# Shaping a minibinder against a bacterial glyoxalase-family protein

The starting design was a helical minibinder of 66 residues, modelled against a bacterial protein of the glyoxalase/bleomycin resistance/extradiol dioxygenase family. Its third helix lay across the target's strands, while its second helix leaned on neighbouring loops.

Target: MVTSRQVNMIDFVEFPVRSLEDLAASKAFFAQVFDWPYQDWGDDYADTVHSGLASGLNADSAHRSEQPLVVVFVSDLPAARRRVLAAGGSITREIFAFPGGQRFHFREPGGNELAVWSECQAD

Starting design: DPEFDRLSPEEQAAVRRYMRRVEAAGAASLSEPDFSMAEFRQSTRGYSPEVVRVIKRRVRELLRRR

Modelled complex:
């Protein structure tokens, strides 16, 4: 069952880690300090849905962000991209596809990078 | 597909709905995906581990055939 997502709300947070060794260290740290139970997804990603807002640890050097990444869910990704630009943001990663959806990254005028994603249209 | 067959009817429907979305979007994709496990997990969060396993296998096979 897909969790209920809210349009224009933060969907989850993605933390970068620098290596597989640091991924293991961060999992252990958050489990010890906050009792966050992690699930592994392949070798280079782990997440928890028990951190209040879902959050993950991303060690994939080709795709991970440089800073914690807030990810917002929207219903219309091209429209969100246009609104980001119109409001003074800049695109840091152009729209790309993945199984189940599309995503882009932007930097807002205050200097923070965020991601935006939507599900693919079906039927 | 014994893993799929063991899923509940509701879970089987969830797999079918997900795969329809992937197939609808896949025309723009090439043979190698330009994404990470983070994005894949993002779109499957909320599904049971059993459902995610079936979806992951089917997505991998779909992308391999392209």
């Amino acid at each position: 069952m897909v969790t209920s997502r809210q349009v224009n709300m933060i969907d989850f947070v993605e933390f970068p880690v620098r290596s597989l060794e640091d991924l293991a260290a961060s999992k252990a740290f958050f489990a010890q300090v906050f009792d966050w139970p992690y699930q592994d997804w392949g070798d280079d990603y782990a997440d928890t849905v028990h951190s209040g807002l879902a959050s993950g640890l991303n060690a994939d050097s080709a795709h991970r962000s440089e800073q914690p990444l807030v990810v917002v869910f929207v219903s219309d990704l091209p429209a969100a991209r246009r609104r980001v630009l119109a409001a003074g943001g800049s695109i840091t990663r152009e729209i790309f596809a993945f199984p189940g959806g599309q995503r882009f990254h932007f930097r807002e005028p205050g200097g923070n990078e965020l991601a935006v994603w939507s599900e693919c249209q079906a039927d | 597909d014994p893993e799929f067959d063991r899923l509940s009817p509701e879970e089987q429907a969830a797999v079918r709905r997900y795969m329809r979305r992937v197939e609808a979007a896949g025309a723009a994709s090439l043979s190698e995906p330009d994404f990470s496990m983070a994005e894949f997990r993002q779109s499957t969060r909320g599904y049971s581990p059993e459902v995610v396993r079936v979806i992951k296998r089917r997505v991998r096979e779909l992308l391999r055939r392209r």

Binder residues 37 to 43 ran from target Trp41 and Tyr45 toward Phe98 and Trp117, and several binder side chains gathered around target Pro99. Every structure and every verdict on binding here came from computation, with nothing measured. Each step mutated the reference, meaning the best binder so far.

## Helix 3 and its surroundings

The first step combined Arg21→Asp with Glu39→Gly. Arg21 had formed a salt bridge with target Glu119 and touched Cys120; Glu39 had lain against target Phe96 and Phe98 and paired with Arg103. Predicted affinity was about the same, and the reference stayed. Both replacements only grazed the target, suggesting that neither salt bridge was essential, although a new one between binder Arg45 and target Asp47 may have compensated.

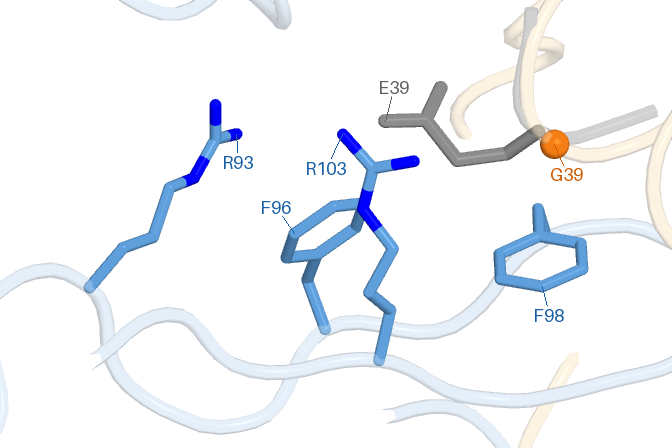
Glu39→Gly near target Phe96, Phe98 and Arg103, with the old side chain gray, the new one orange and target residues blue. Throughout, dashed lines are the polar contacts of just the one model drawn; some don't hold up in repeat predictions, and the text doesn't count them.

Next came Arg21→Glu, Phe40→Gln and Ser43→Glu. Besides Arg21's contacts, these involved Phe40's packing on target Pro99 and Ser43's hydrogen bond to that proline's backbone, beside Gly100 and Trp117. Predicted affinity was lower. No reliable pose emerged, so the cause was unclear, though a charged glutamate may have fitted poorly in the serine's place.

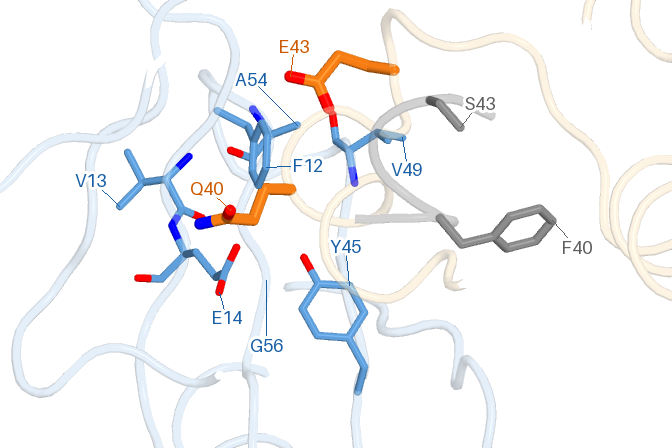
Phe40→Gln and Ser43→Glu, laid onto the reference pose, with target Phe12, Glu14 and Tyr45.

Glu39→Asn alone altered the side chain facing target Phe96, Phe98 and Arg103. Predicted affinity rose, making this the reference. Asn39 kept the Phe98 contact and hydrogen-bonded to Arg103, while binder Gln42 also reached Phe98. A short, neutral amide plausibly suited this aromatic patch better than a carboxylate, which is costly to strip of water.

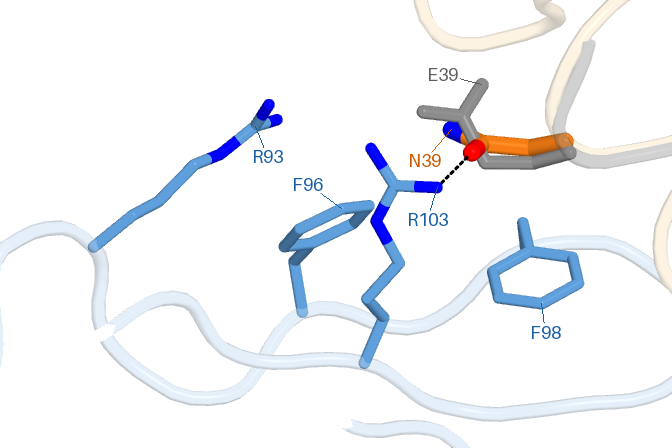
Glu39→Asn beside target Phe96, Phe98 and Arg103.

Ala38→Ile and Asn39→Gln enlarged the residues resting on target Tyr45 and Phe98, respectively. The pair lowered predicted affinity and left the binder's placement uncertain. Crowding at either position was a possible explanation.

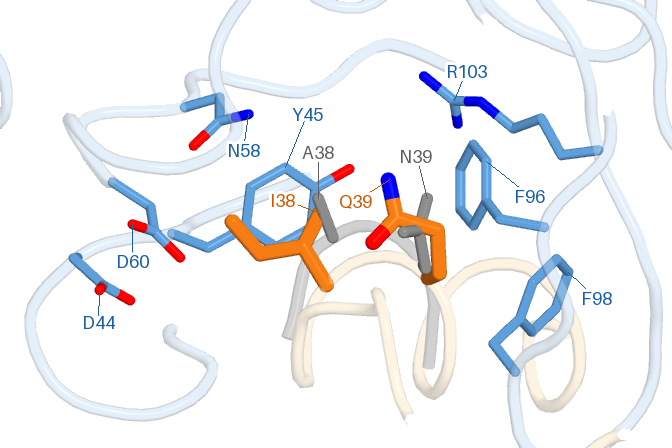
Ala38→Ile and Asn39→Gln with target Tyr45, Phe98 and Arg103.

Gln42→Ile was tried with Pro49→Asn. Gln42 had touched target Phe12, Phe98 and Trp117 and hydrogen-bonded to Arg103; Pro49 had no steady partner. Predicted affinity hardly moved, so neither was kept. Ile42 retained Phe12, Trp117 and a backbone hydrogen bond to target Arg5, but lost Phe98 and Arg103. A new hydrogen bond from Asn49 to target Gln39 may have offset those losses.

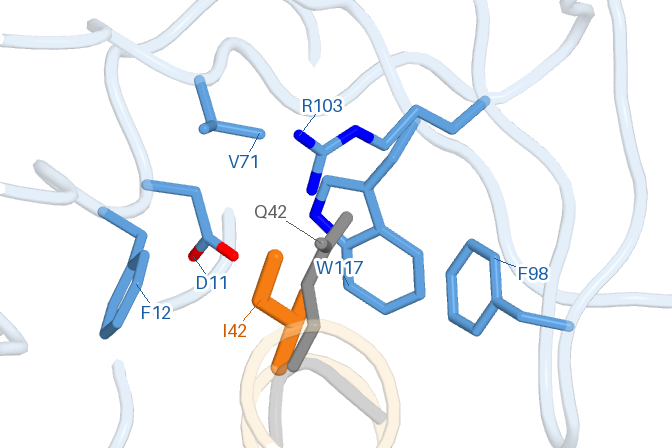
Gln42→Ile among target Phe12, Phe98, Arg103 and Trp117.

Gln42→Val and Ser43→Asp then changed that same glutamine and the serine bonded to target Pro99. Predicted affinity was far lower, with no dependable pose. Aspartate normally cannot donate a hydrogen bond as serine does, but the shorter valine could also have contributed.

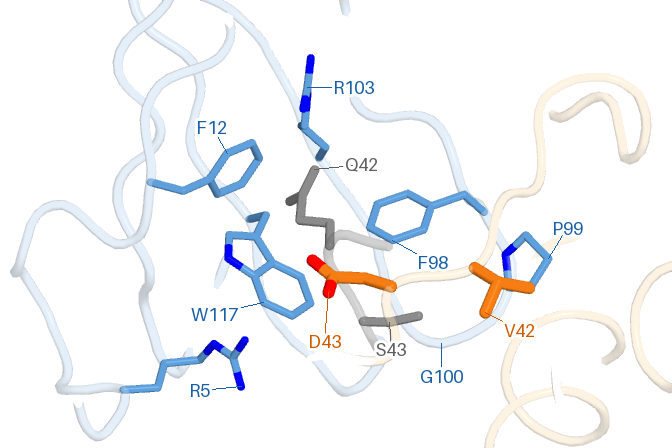
Gln42→Val and Ser43→Asp, laid onto the reference pose, near target Phe12, Pro99 and Trp117.

## The loops and the aromatic patches

Tyr18→Phe removed a helix 2 hydroxyl that had bonded to the backbone of target Pro99, and Pro33→Glu changed a loop residue that brushed target His63. With higher predicted affinity, this pair entered the reference. Phe18 still lay on target Gly100, Glu33 barely reached His63, and binder Phe40 regained contact with Pro99. The hydroxyl seemed dispensable, but the contacts did not clearly explain the gain.

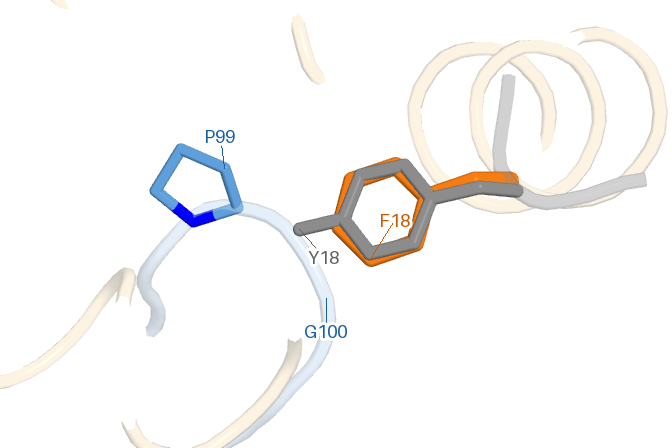
Tyr18→Phe beside target Pro99 and Gly100.

Phe35→Val shrank a loop residue resting on target Pro99, while Gln42→Arg replaced the amide bonded to target Arg103. Predicted affinity dropped sharply, and the complex could not be modelled with confidence. Repulsion between the arginines and lost packing on the proline were both plausible causes.

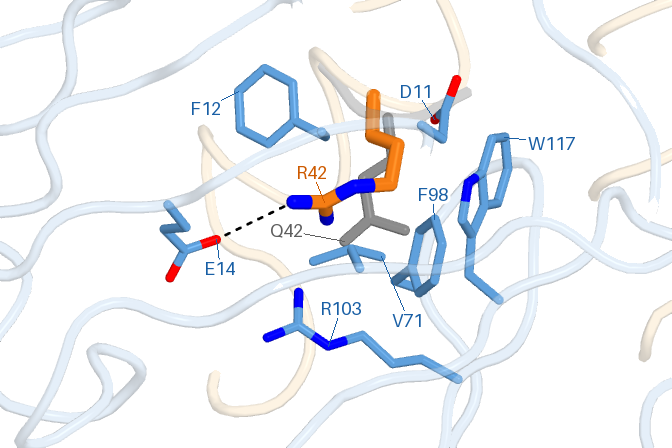
Gln42→Arg with target Phe12, Arg103 and Trp117.

The following step joined Asp34→Asn, Arg41→Ala and Tyr47→Leu. Asp34 had skimmed target His63, Arg41 had lain on target Trp41 and Tyr45 while pairing with Asp47, and Tyr47 had no steady contact. Predicted affinity was higher, and all three were carried forward. Asn34 hydrogen-bonded to target Arg93 and touched Phe96, Ala41 kept both aromatic neighbours, and Leu47 stayed clear. Binder Phe40 now met target Trp41, although binder Leu30 lost its contacts. The salt bridge appeared expendable, but no single mutation could be credited.

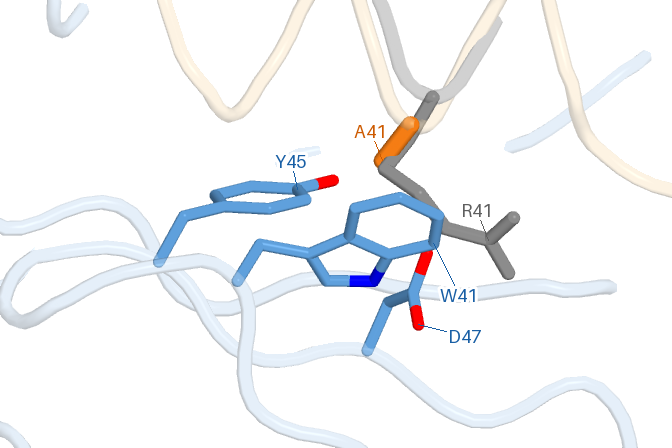
Arg41→Ala by target Trp41, Tyr45 and Asp47.

Arg21→Gln and Ser29→Glu changed residues lying against target Glu119 and Cys120, and against Phe98, respectively. The variant came out lower in predicted affinity. Gln21 shifted to target Ala122, and Glu29 only skimmed Ala97 and Gln102. Losing the serine's contact with Phe98 may have mattered, even though binder Leu30 moved onto that stretch.

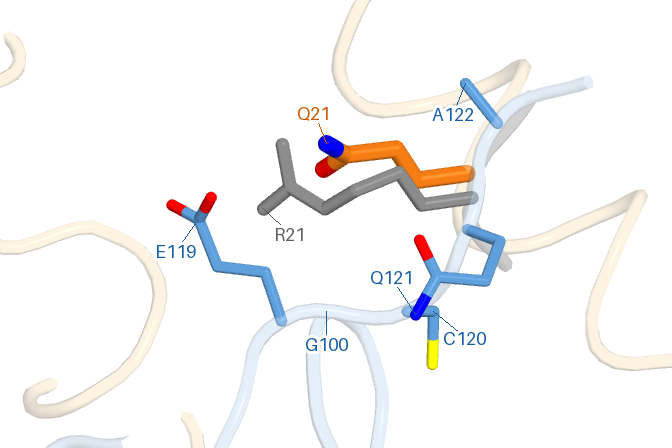
Arg21→Gln near target Glu119, Cys120 and Ala122.

## Along helix 3 and the loop after it

Ser36→Gly and Ala38→Gly trimmed residues touching target His63 and Tyr45. They came with Arg45→Lys, at a residue that had paired with target Asp11 and packed against Phe12, Val49 and Ala54. Predicted affinity fell a long way. The glycines made only glancing contact, and Lys45 kept the salt bridge but lost Phe12 and Val49. Positive charge alone may not replace arginine's broad, flat end, though the glycines could also have loosened the backbone.

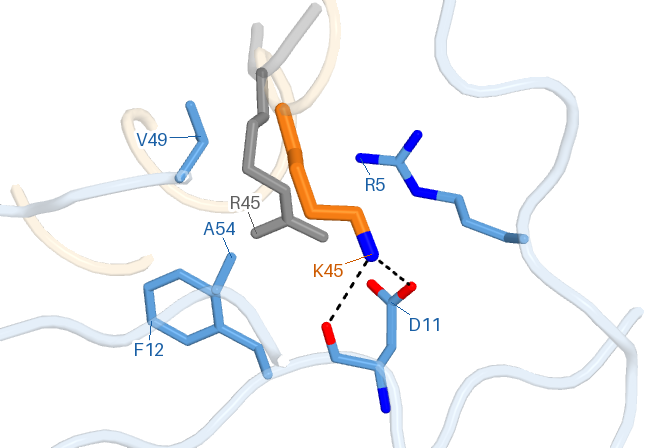
Arg45→Lys among target Asp11, Phe12, Val49 and Ala54.

Arg21→Leu and Arg45→Ile put hydrocarbon side chains where arginines had met target Cys120 and Asp11. Again predicted affinity was much lower. The binder adopted a different pose, with Leu21 on target Gln102 and Ile45 on Phe98, Gly100 and Trp117. Arg45 may therefore have helped fix the binder's orientation.

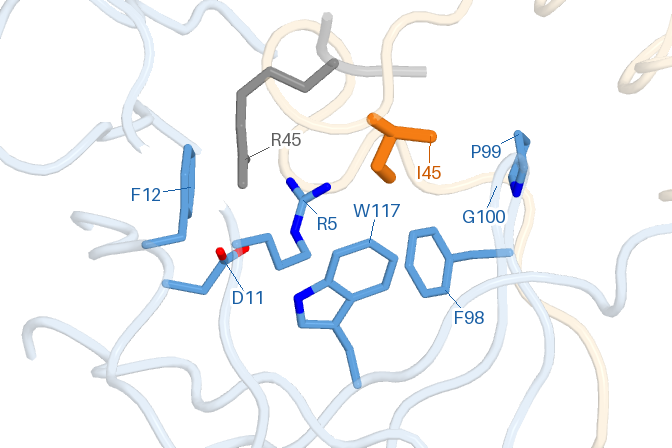
Arg45→Ile with target Asp11, Phe12, Phe98 and Trp117.

Asn39→Met alone replaced the amide resting on target Phe98. Predicted affinity declined. Met39 reached both Phe96 and Phe98, but binder Arg45 lost contact with target Phe12. Perhaps the longer side chain nudged the helix; touching an extra ring did not pay off.

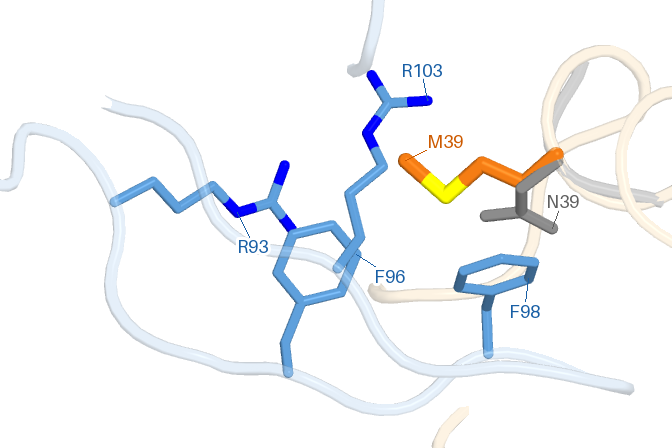
Asn39→Met facing target Phe96, Phe98 and Arg103.

Ala41→Gly deleted the methyl group sitting on target Trp41 and Tyr45. The result was lower predicted affinity. Gly41 scarcely touched the target, and binder Asn34 lost its contact with target Phe96. The methyl probably supplied both packing and helix stability.

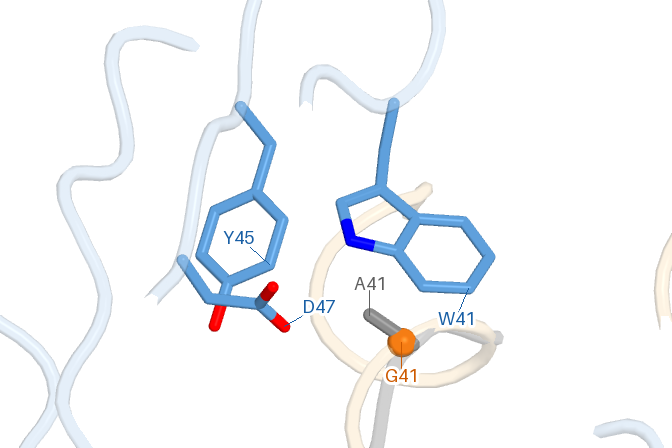
Ala41→Gly near target Trp41, Tyr45 and Asp47.

Phe18→Tyr, Ala38→Leu and Asn39→Ser altered the residues on target Pro99 and Gly100, on Tyr45, and on Phe98, respectively. Predicted affinity was far lower, without a trustworthy pose. Since Tyr18 had been accommodated earlier, suspicion fell on the other two, particularly the bulky leucine.

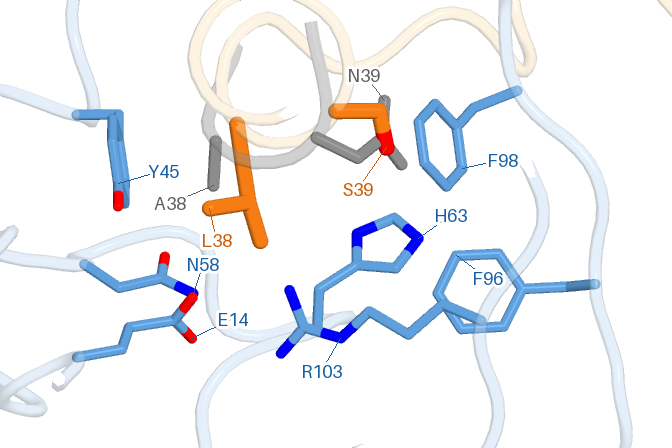
Ala38→Leu and Asn39→Ser with target Tyr45, Phe98 and Arg103.

Ala38→Ile returned, now with Thr44→Ser and Arg45→Ser. Ala38 had rested on target Tyr45, Thr44 had grazed Trp41, and Arg45 had spanned Asp11 and its nonpolar neighbours. A large fall in predicted affinity followed, and no pose was convincing. Crowding at position 38 and loss of the arginine each fitted earlier steps.

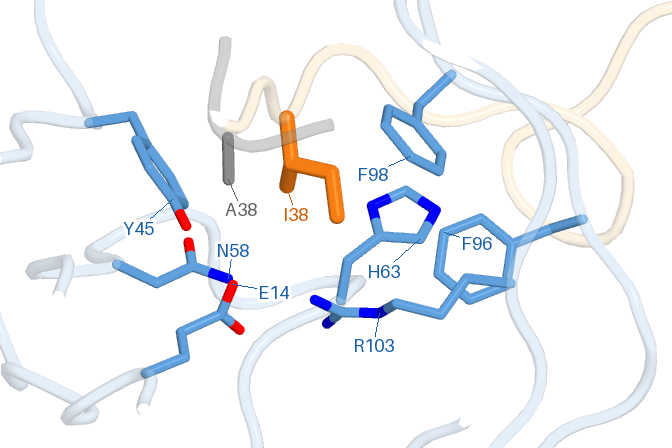
Ala38→Ile with target Glu14, Tyr45 and Asn58.

## Helices 2 and 3 around Pro99 and Gly100

Val22→Ala shortened a residue on target Pro99, and Gln42→Thr shortened the one reaching Phe98 and Arg103. Together they gave lower predicted affinity. Ala22 merely brushed target Gly100, while Thr42 kept Phe12 and Trp117 but lost Phe98 and Arg103. Isoleucine had lost the same partners without a net penalty, so the cost may have come from Ala22 or from threonine's smaller nonpolar surface.

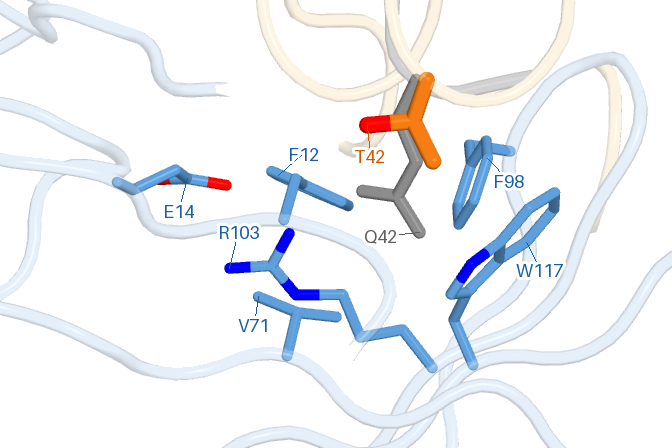
Gln42→Thr among target Phe12, Phe98, Arg103 and Trp117.

Ser43→Val removed the hydroxyl bonded to the backbone of target Pro99, beside Phe98 and Gly100. Predicted affinity was essentially unchanged, and serine stayed. Val43 kept the packing and added target Trp117, which may have balanced the lost bond. This suggested that the acidic replacements had been troubled more by charge or size than by the missing hydroxyl.

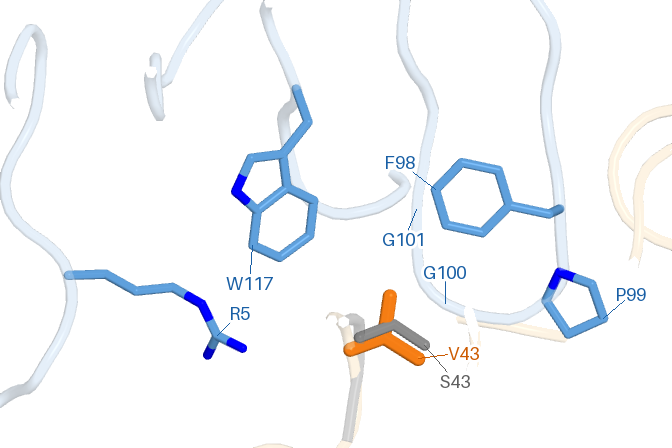
Ser43→Val by target Phe98, Pro99, Gly100 and Trp117.

Arg21→Ala trimmed the side chain on target Glu119 and Cys120, while Leu63→Arg changed a helix 4 residue with no steady target contact. Predicted affinity rose, and this became the reference. Ala21 still touched Cys120, and Arg63 stayed off the target. Binder Glu32 and Glu33 gained backbone hydrogen bonds to target His63 and Arg93, although Asn34 lost its bond to Arg93. The loop may have settled more favourably, but neither mutation was isolated.

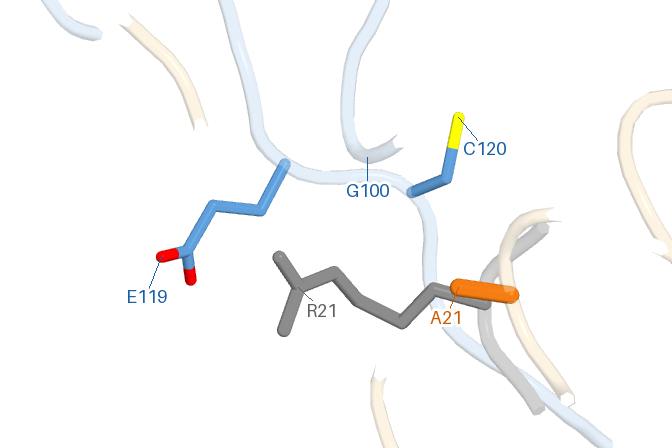
Arg21→Ala near target Gly100, Glu119 and Cys120.

## The whole interface

That design was the best overall, with a confidently modelled interface and far higher predicted affinity than the start. It carried Tyr18→Phe, Arg21→Ala, Pro33→Glu, Asp34→Asn, Glu39→Asn, Arg41→Ala, Tyr47→Leu and Leu63→Arg.

Final design: DPEFDRLSPEEQAAVRRFMRAVEAAGAASLSEENFSMANFAQSTRGLSPEVVRVIKRRVRELRRRR

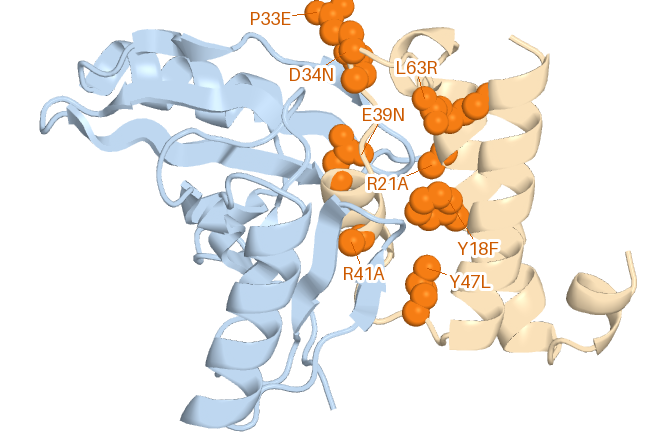
The final complex, with the target pale blue, the binder pale orange and side chains differing from the start as orange spheres.

The predictions favoured a closely seated helix 3, with alanines at binder positions 38 and 41 against target Tyr45 and Trp41, and a short amide at 39 against Phe98. Position 42 suited glutamine, or possibly isoleucine, on target Phe12 and Trp117, and position 43 accepted serine or valine. Arg45 seemed to anchor the helix's end through both charge and packing near target Asp11. Nonpolar Phe18, Val22 and Phe35 covered target Pro99, while the starting salt bridges at binder positions 21, 39 and 41 appeared unnecessary.

The clearest changes to avoid were methionine at 39 and glycine at 41, each tested alone. Predictions for combined mutations also argued, less directly, against bulk at 38, arginine at 42, acids at 43 and any of the tested replacements for Arg45.